The target was a bacteriocin immunity protein from Lewinellaceae.

Target sequence: MSINEILQAQFLEVVENQLRMDDPAETRLTLERLEQAGYSRQDSKKMISACVAVAIADTLSSNEPFDEARYIKNLNRLPDLPE

Starting antibody Fv, with heavy chain (HC) and light chain (LC) each numbered sequentially: VH: QVQLPESGPRLVKPSETLSLTCSVSGESISKKGNLWTWIRQHPGKGLEWIGNIYNTEITNYSPSLKTRLTISIDTSKNQFYLRLNSATAADTAVYYCARTSIEIDKTTGQLVIRGVWGQGTTVTVSS VL: DIVMTQSPLSLPVTPGEPASISCRSSQSLLFMKRFNLLDWYLQKPGQSPQLLIYLASNRASGVPDRFSGSGSGTYFTLKISRVEAEDVGVYYCMQTFDTSRTFGQGTKVEIK

This is the structural model for those sequences.
Amino acid sequence: MSINEILQAQFLEVVENQLRMDDPAETRLTLERLEQAGYSRQDSKKMISACVAVAIADTLSSNEPFDEARYIKNLNRLPDLPE
Amino acid sequence: QVQLPESGPRLVKPSETLSLTCSVSGESISKKGNLWTWIRQHPGKGLEWIGNIYNTEITNYSPSLKTRLTISIDTSKNQFYLRLNSATAADTAVYYCARTSIEIDKTTGQLVIRGVWGQGTTVTVSS
Amino acid sequence: DIVMTQSPLSLPVTPGEPASISCRSSQSLLFMKRFNLLDWYLQKPGQSPQLLIYLASNRASGVPDRFSGSGSGTYFTLKISRVEAEDVGVYYCMQTFDTSRTFGQGTKVEIK
């Protein structure tokens, strides 16, 4: 297991926690939208986790808290992955 | 605070098994997000990664050592181990154990990586 | 295996002056377009190695702000803005991208 696999698992865990808490609700709504568009649940969660990864990386570079508004904006653009 | 003392025989005869223990204190070895690693340093040389083990018991081994190498974990003793079979003089080195922790704060989203190394133990392989 | 190449291998410095160490990887260390899986370590004389920088540019806890890391993909730099006597030792980069981790050869920093 590499460090990238550990990071990916942690980003997916963030997605699972958001779904469990329904917070933000936009994570559940995005998952439902992607599944309705024909993506598997696993692939949909992976795409959402890429949005989590960007948000966390931005926290590191900016030294600012997790930017929920930007995260939700990126979710709404899926399946276009964030840059 | 996490501490990682290494222990084991300081002298190993050629062809015998080199066995070391890393005793973990200050944290459970079963905690998710932790990577438990063995590194060695030959006299006058740089660092060489030996291998690692996760709390899931998944291991990764250096290709050059893989055929002789076993890394294992005992969660009840909060320890992880190095076994290197068929020791030769080329295995003489200082051996370190280390922990890498990767954590994401669930409230702030802050990602932090921490590294802690043991103090090292010298193992000499000699007749 | 991913080969890590450091330059220079020996770096004599004068206290108060800047220092720069480079690390090049045989393949990209960039994960998810955001995370460069490259760490920097310092081994001071007679001590165990210590983590200085993780993910190419993030200072580990307790590391002075005169240390900074930069770079992406295959080329990385560690900079010390003003070298102090306590900064002597051997600096290593290490890739954590592959399951088989590899260190660079080390850069020995010493007072000239």

All structures and binding outcomes described here were computed rather than measured.

## Variant 1: LC R34->T

Following LC R34->T, the complex showed greatly impaired predicted binding. In the parent sequence, this CDR-L1 arginine lay against target V54 and A57 and hydrogen bonded to the E83 backbone, although it also sat near the like charge of target R70. The variant could not be placed reliably on the target. Threonine was probably too short to replace those contacts, and the change was dropped.

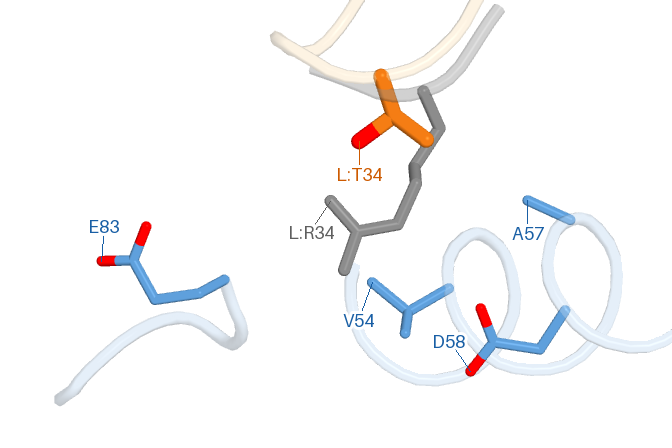
LC R34->T, overlaid on the parent's pose, with the old side chain gray, the new one orange, and target V54, A57, D58 and E83 blue. The close-ups each come from a single predicted structure, whose polar contacts are dashed; some don't hold up in repeat predictions, and the text doesn't count them.

## Variant 2: HC Y54->Q

HC Y54->Q was worth a look, because it left predicted binding about the same. The CDR-H2 tyrosine had touched target M1 and I6 and hydrogen bonded to the M1 backbone. Glutamine kept only the packing on M1, while HC L35 picked up target I6 and LC F31 reached target Q8. These gains may have offset the losses, but without an improvement the tyrosine stayed.

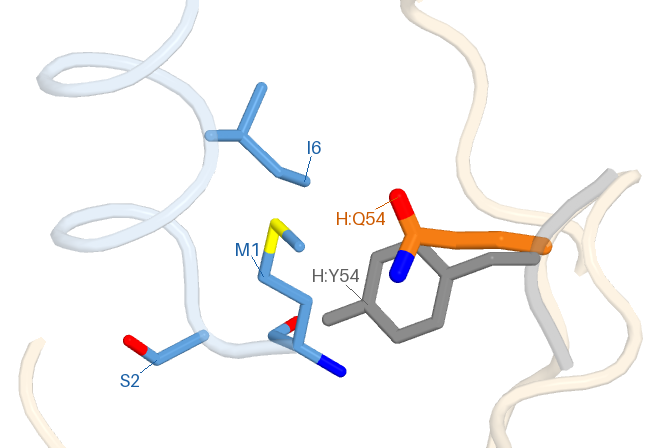
HC Y54->Q beside target M1, S2 and I6.

## Variant 3: LC F35->W

The LC F35->W variant showed sharply reduced predicted binding. The CDR-L1 phenylalanine had rested on target F11 and A57, a nonpolar surface well suited to a plain aromatic ring. With tryptophan, no dependable pose emerged. The site may have been too closely fitted for the larger indole, and F35 was retained.

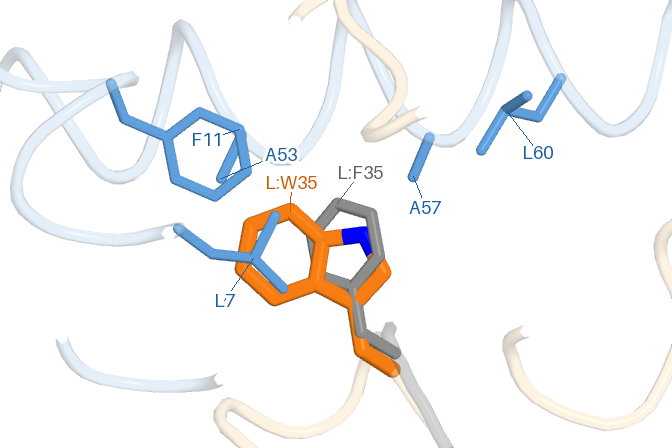
LC F35->W, overlaid on the parent's pose, near target L7, F11, A53, A57 and L60.

## Variant 4: HC L111->I

Following HC L111->I, the complex was predicted to bind far more weakly. The CDR-H3 leucine had packed against target I56 and L60, whereas the variant's placement was uncertain. Isoleucine is the same size and similarly hydrophobic, but branches next to the backbone. That shape may have disturbed the packing or the loop, and leucine was kept.

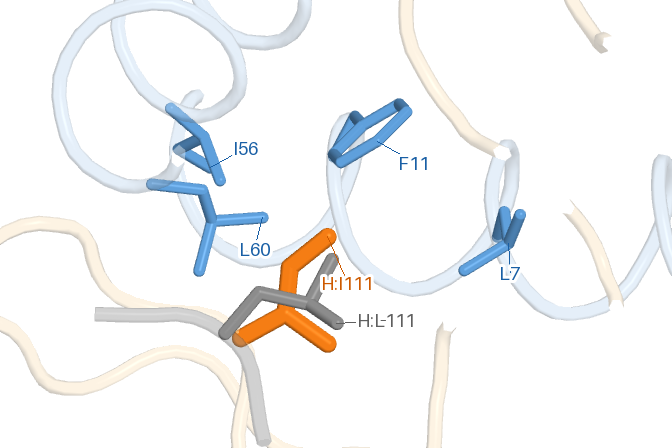
HC L111->I among target L7, F11, I56 and L60.

## Variant 5: LC L55->K

LC L55->K merited a look, because it severely impaired predicted binding. The CDR-L2 leucine had only grazed target L60, yet the variant had no reliable binding mode. A charge beside that hydrophobic residue might have been costly, but so marginal a contact did not explain the size of the loss. The change was discarded.

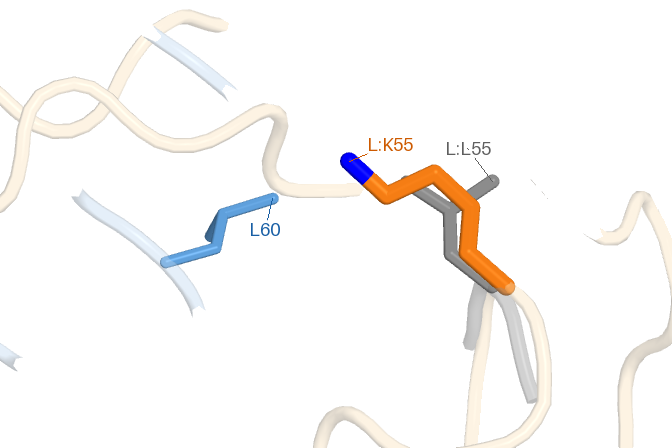
LC L55->K, overlaid on the parent's pose, next to target L60.

## Variant 6: HC I104->L and LC M32->T

The variant with HC I104->L and LC M32->T showed much weaker predicted binding. HC I104, in CDR-H3, had contacted target Q10, F11 and I56, while LC M32, in CDR-L1, had contacted target F11 and A53. No trustworthy pose remained. Reshaping one side chain and shortening the other could have disrupted packing around F11, but their effects could not be separated. Neither was kept.

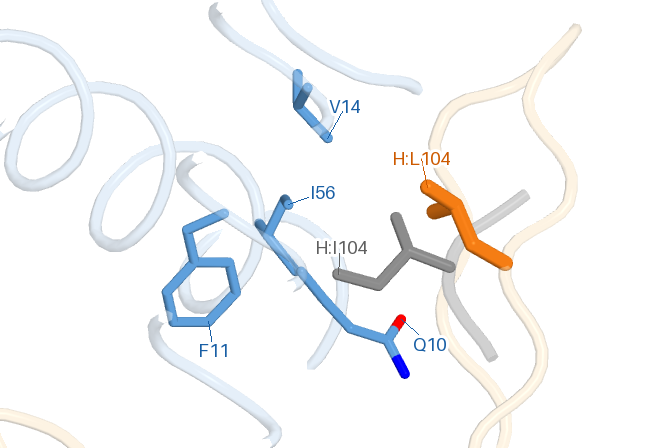
HC I104->L, overlaid on the parent's pose, near target Q10, F11, V14 and I56.

## Variant 7: LC F35->E

Following LC F35->E, the modelled complex showed greatly impaired binding. The ring that had covered target F11 and A57 was gone, and the pose became unreliable. A carboxylate is costly to bury against nonpolar residues. Together with the tryptophan result, this suggested that both shape and hydrophobicity mattered here. The parent sequence stood.

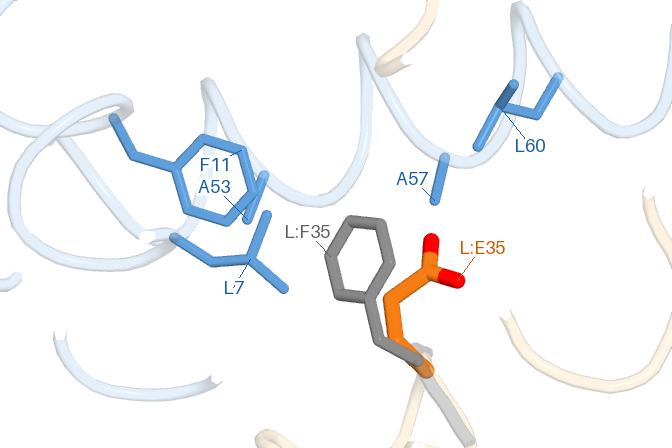
LC F35->E, overlaid on the parent's pose, near target L7, F11, A53, A57 and L60.

## Variant 8: LC T96->M

LC T96->M was worth examining, because it impaired predicted binding. Both threonine and methionine at this CDR-L3 position touched target I3, and LC F31 gained a contact with target Q8. The contacts therefore did not explain the decline. The longer, more hydrophobic side chain found no new partner and was not adopted.

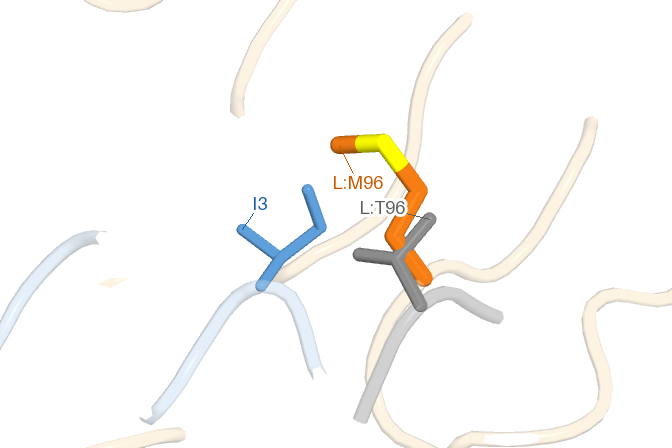
LC T96->M beside target I3.

## Variant 9: HC I104->Y and LC F35->D

The variant with HC I104->Y and LC F35->D showed heavily reduced binding in the prediction. Both original residues had bordered target F11, with HC I104 also touching target Q10 and I56, and LC F35 touching target A57. The variant could not be positioned with confidence. Given the glutamate result, aspartate might have been enough to cause this, so the tyrosine could not be judged separately. Both were dropped.

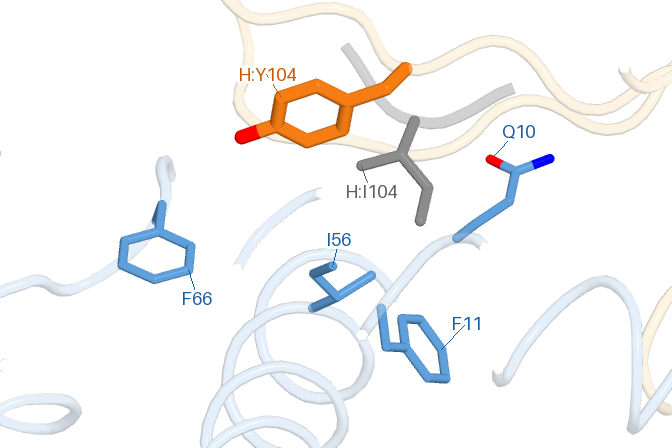
HC I104->Y, overlaid on the parent's pose, near target Q10, F11, I56 and F66.

## Variant 10: LC F31->W

Following LC F31->W, the complex showed improved predicted binding. The CDR-L1 phenylalanine had covered target N4 and L7. Tryptophan kept those contacts and extended to Q8 and F11, so its broader ring probably helped by covering more of this helix.

Elsewhere, HC L111 reached target L7, the HC G109 backbone hydrogen bonded to target T59, and LC K33 formed a salt bridge with target E83. HC I58 and N60 stopped packing on target M1, and LC M32 left target F11. This variant became the parent sequence.

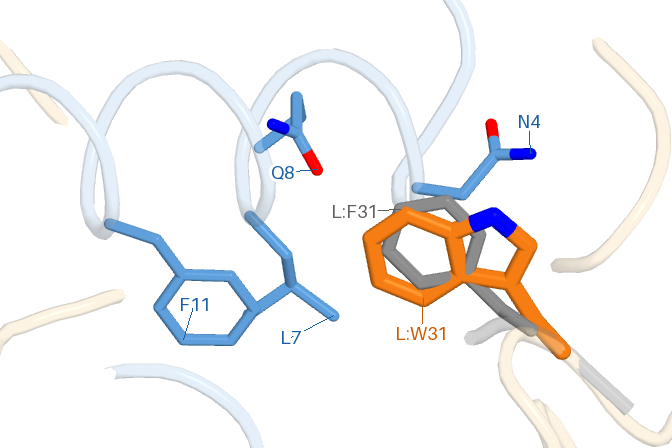
LC F31->W against target N4, L7, Q8 and F11.

## Variant 11: HC I104->T and HC G109->M

HC I104->T with HC G109->M deserved a look, because the pair greatly improved predicted binding. In the parent sequence, HC I104 touched target Q10, F11, V14 and I56. Threonine gave up F11 and V14 but kept the others, and hydrogen bonded to Q10 through both its backbone and its side chain. Methionine replaced the glycine's backbone bond to target T59 with packing on target V14, I56 and F66.

HC K106 also gained target V14 and N17, and HC I58 regained target M1. The backbone bond between HC T108 and target F66 was lost, as was the LC K33 salt bridge. CDR-H3 plausibly benefited from matching a hydroxyl to glutamine and a flexible nonpolar chain to a hydrophobic patch, although neither change was tested alone. Both entered the parent sequence.

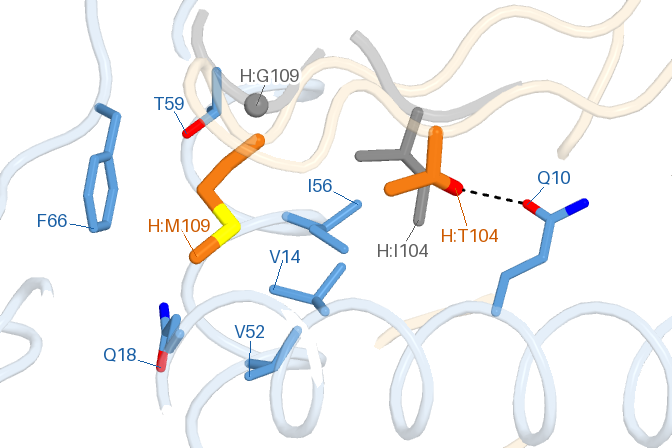
HC I104->T and HC G109->M among target Q10, V14, I56, T59 and F66.

## Variant 12: LC F35->Y

The LC F35->Y variant showed far weaker predicted binding. Phenylalanine in this parent touched target F11, A53 and A57, but tyrosine kept only F11 and the pose shifted. HC L111 lost target L7, and LC R101 lost its hydrogen bond to the target M1 backbone. As with the earlier substitutions, the site seemed to resist extra bulk or polarity, even a single hydroxyl. F35 stayed.

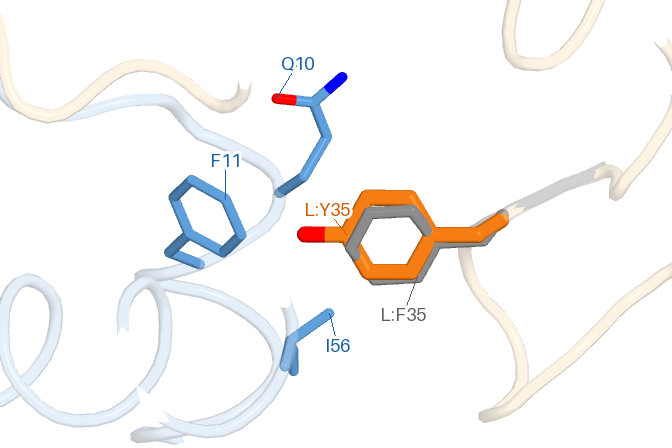
LC F35->Y, with the parent overlaid on the variant's pose, near target Q10, F11 and I56.

## Variant 13: HC K106->P and LC F97->L

Following HC K106->P and LC F97->L, the complex showed a large loss of predicted binding. The CDR-H3 lysine had lain along target E13, V14 and N17, whereas proline met target V54 and P82 in a different pose. In CDR-L3, F97 had made a backbone hydrogen bond to target N4, and leucine held no consistent contact. Proline may have distorted its loop, but either change could have been responsible. Neither was carried forward.

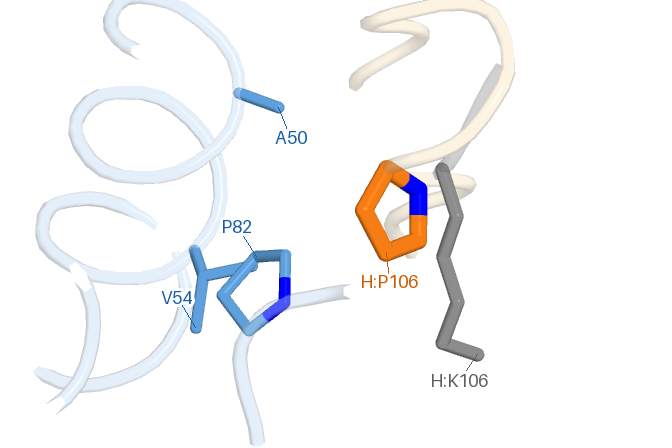
HC K106->P, with the parent overlaid on the variant's pose, near target A50, V54 and P82.

## Variant 14: HC I102->W and LC L37->H

HC I102->W with LC L37->H was worth a look, because the pair severely impaired predicted binding. In CDR-H3, tryptophan kept the backbone bond to target Q10 but packed on target I3 and L7 instead of I6. In CDR-L1, histidine kept the contact with target N4 and added a hydrogen bond to it.

HC Y54 gained a bond to the target M1 backbone, and HC M109 reached target V52 and Y71. However, LC F97 and R101 lost their bonds to target N4 and M1, respectively. The new rings may have unsettled CDR-L3's hold on the target's N-terminus, though neither was isolated. Both were rejected.

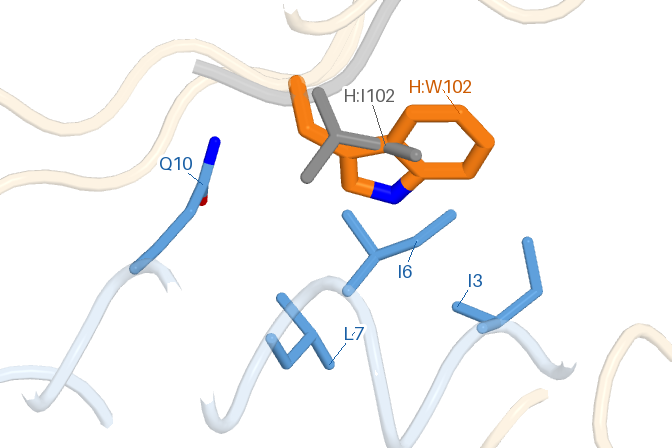
HC I102->W among target I3, I6, L7 and Q10.

## Variant 15: LC N58->Y and LC R101->I

The variant with LC N58->Y and LC R101->I showed essentially unchanged predicted binding. In CDR-L2, tyrosine kept asparagine's contact with target L60 and added S61. In CDR-L3, isoleucine could not reproduce arginine's hydrogen bond to the target M1 backbone and made no lasting contact. HC N60 also lost its bond to M1. Gains and losses may have cancelled, or both may have been minor. The parent sequence was kept.

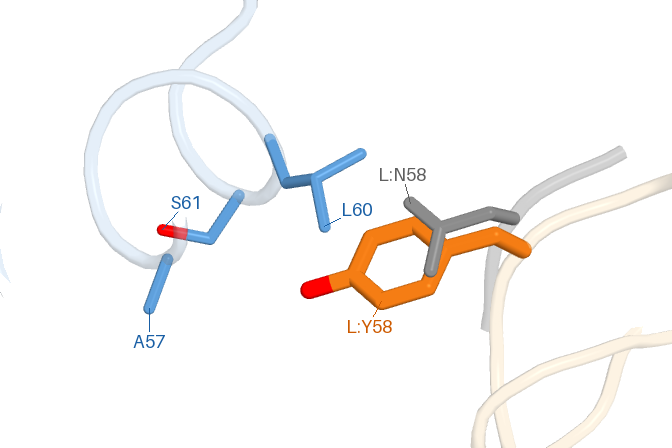
LC N58->Y beside target A57, L60 and S61.

## Variant 16: LC W31->Y

Following LC W31->Y, the complex showed impaired predicted binding. Tyrosine still touched target N4 and L7 and added a hydrogen bond to the N4 backbone, but no longer reached Q8 or F11. LC M32, F35 and R101 gained target F11, I56 and I3, respectively, while HC L111 lost target L7 and LC R101 lost its bond to target M1. As with phenylalanine, the smaller ring covered less of the helix, which probably outweighed the new bond. Tryptophan was retained.

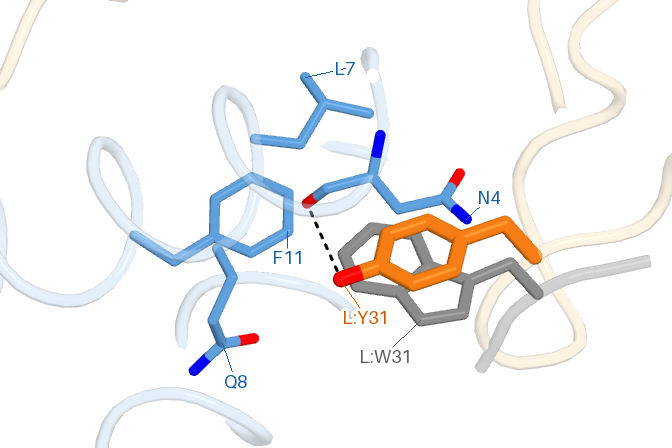
LC W31->Y against target N4, L7, Q8 and F11.

## The best design and its lessons

The best design was variant 11, carrying LC F31->W, HC I104->T and HC G109->M. It had a confidently modelled interface and was predicted to bind far better than the starting antibody.

Final sequence: VH: QVQLPESGPRLVKPSETLSLTCSVSGESISKKGNLWTWIRQHPGKGLEWIGNIYNTEITNYSPSLKTRLTISIDTSKNQFYLRLNSATAADTAVYYCARTSIETDKTTMQLVIRGVWGQGTTVTVSS VL: DIVMTQSPLSLPVTPGEPASISCRSSQSLLWMKRFNLLDWYLQKPGQSPQLLIYLASNRASGVPDRFSGSGSGTYFTLKISRVEAEDVGVYYCMQTFDTSRTFGQGTKVEIK

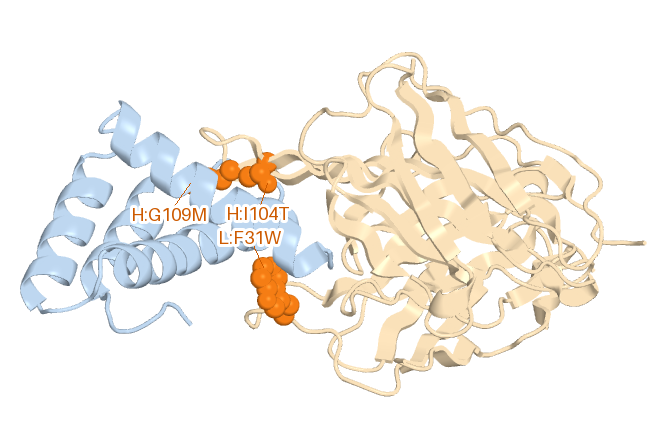
The whole final complex, with the target pale blue, the binder pale orange, and side chains that differ from the start as orange spheres.

The predictions favored a close fit to two largely helical stretches of the target, I3 to N17 and A50 to L60, with CDR-L1 and CDR-H3 carrying much of the interface. LC 31 did best with a broad tryptophan spanning target N4, L7, Q8 and F11. LC 35 called for phenylalanine against target F11, A53 and A57. LC 34 favored a long arginine, which in the final model reached the target E83 backbone and formed a salt bridge with target D58.

In CDR-H3, the predictions favored leucine at HC 111 against target L7 and I56. They also favored, as a pair, a small polar threonine at HC 104 for target Q10 and a methionine at HC 109 for target V14, I56 and F66. Contacts with target M1 appeared more negotiable.

The predictions argued against larger, polar or acidic residues at LC 35, smaller rings at LC 31, and threonine at LC 34. They also disfavored isoleucine at HC 111, lysine at LC 55 and methionine at LC 96. Across this surface, they appeared to reward side chains whose shape and polarity matched the local patch, more than added bulk or an extra hydrogen bond alone.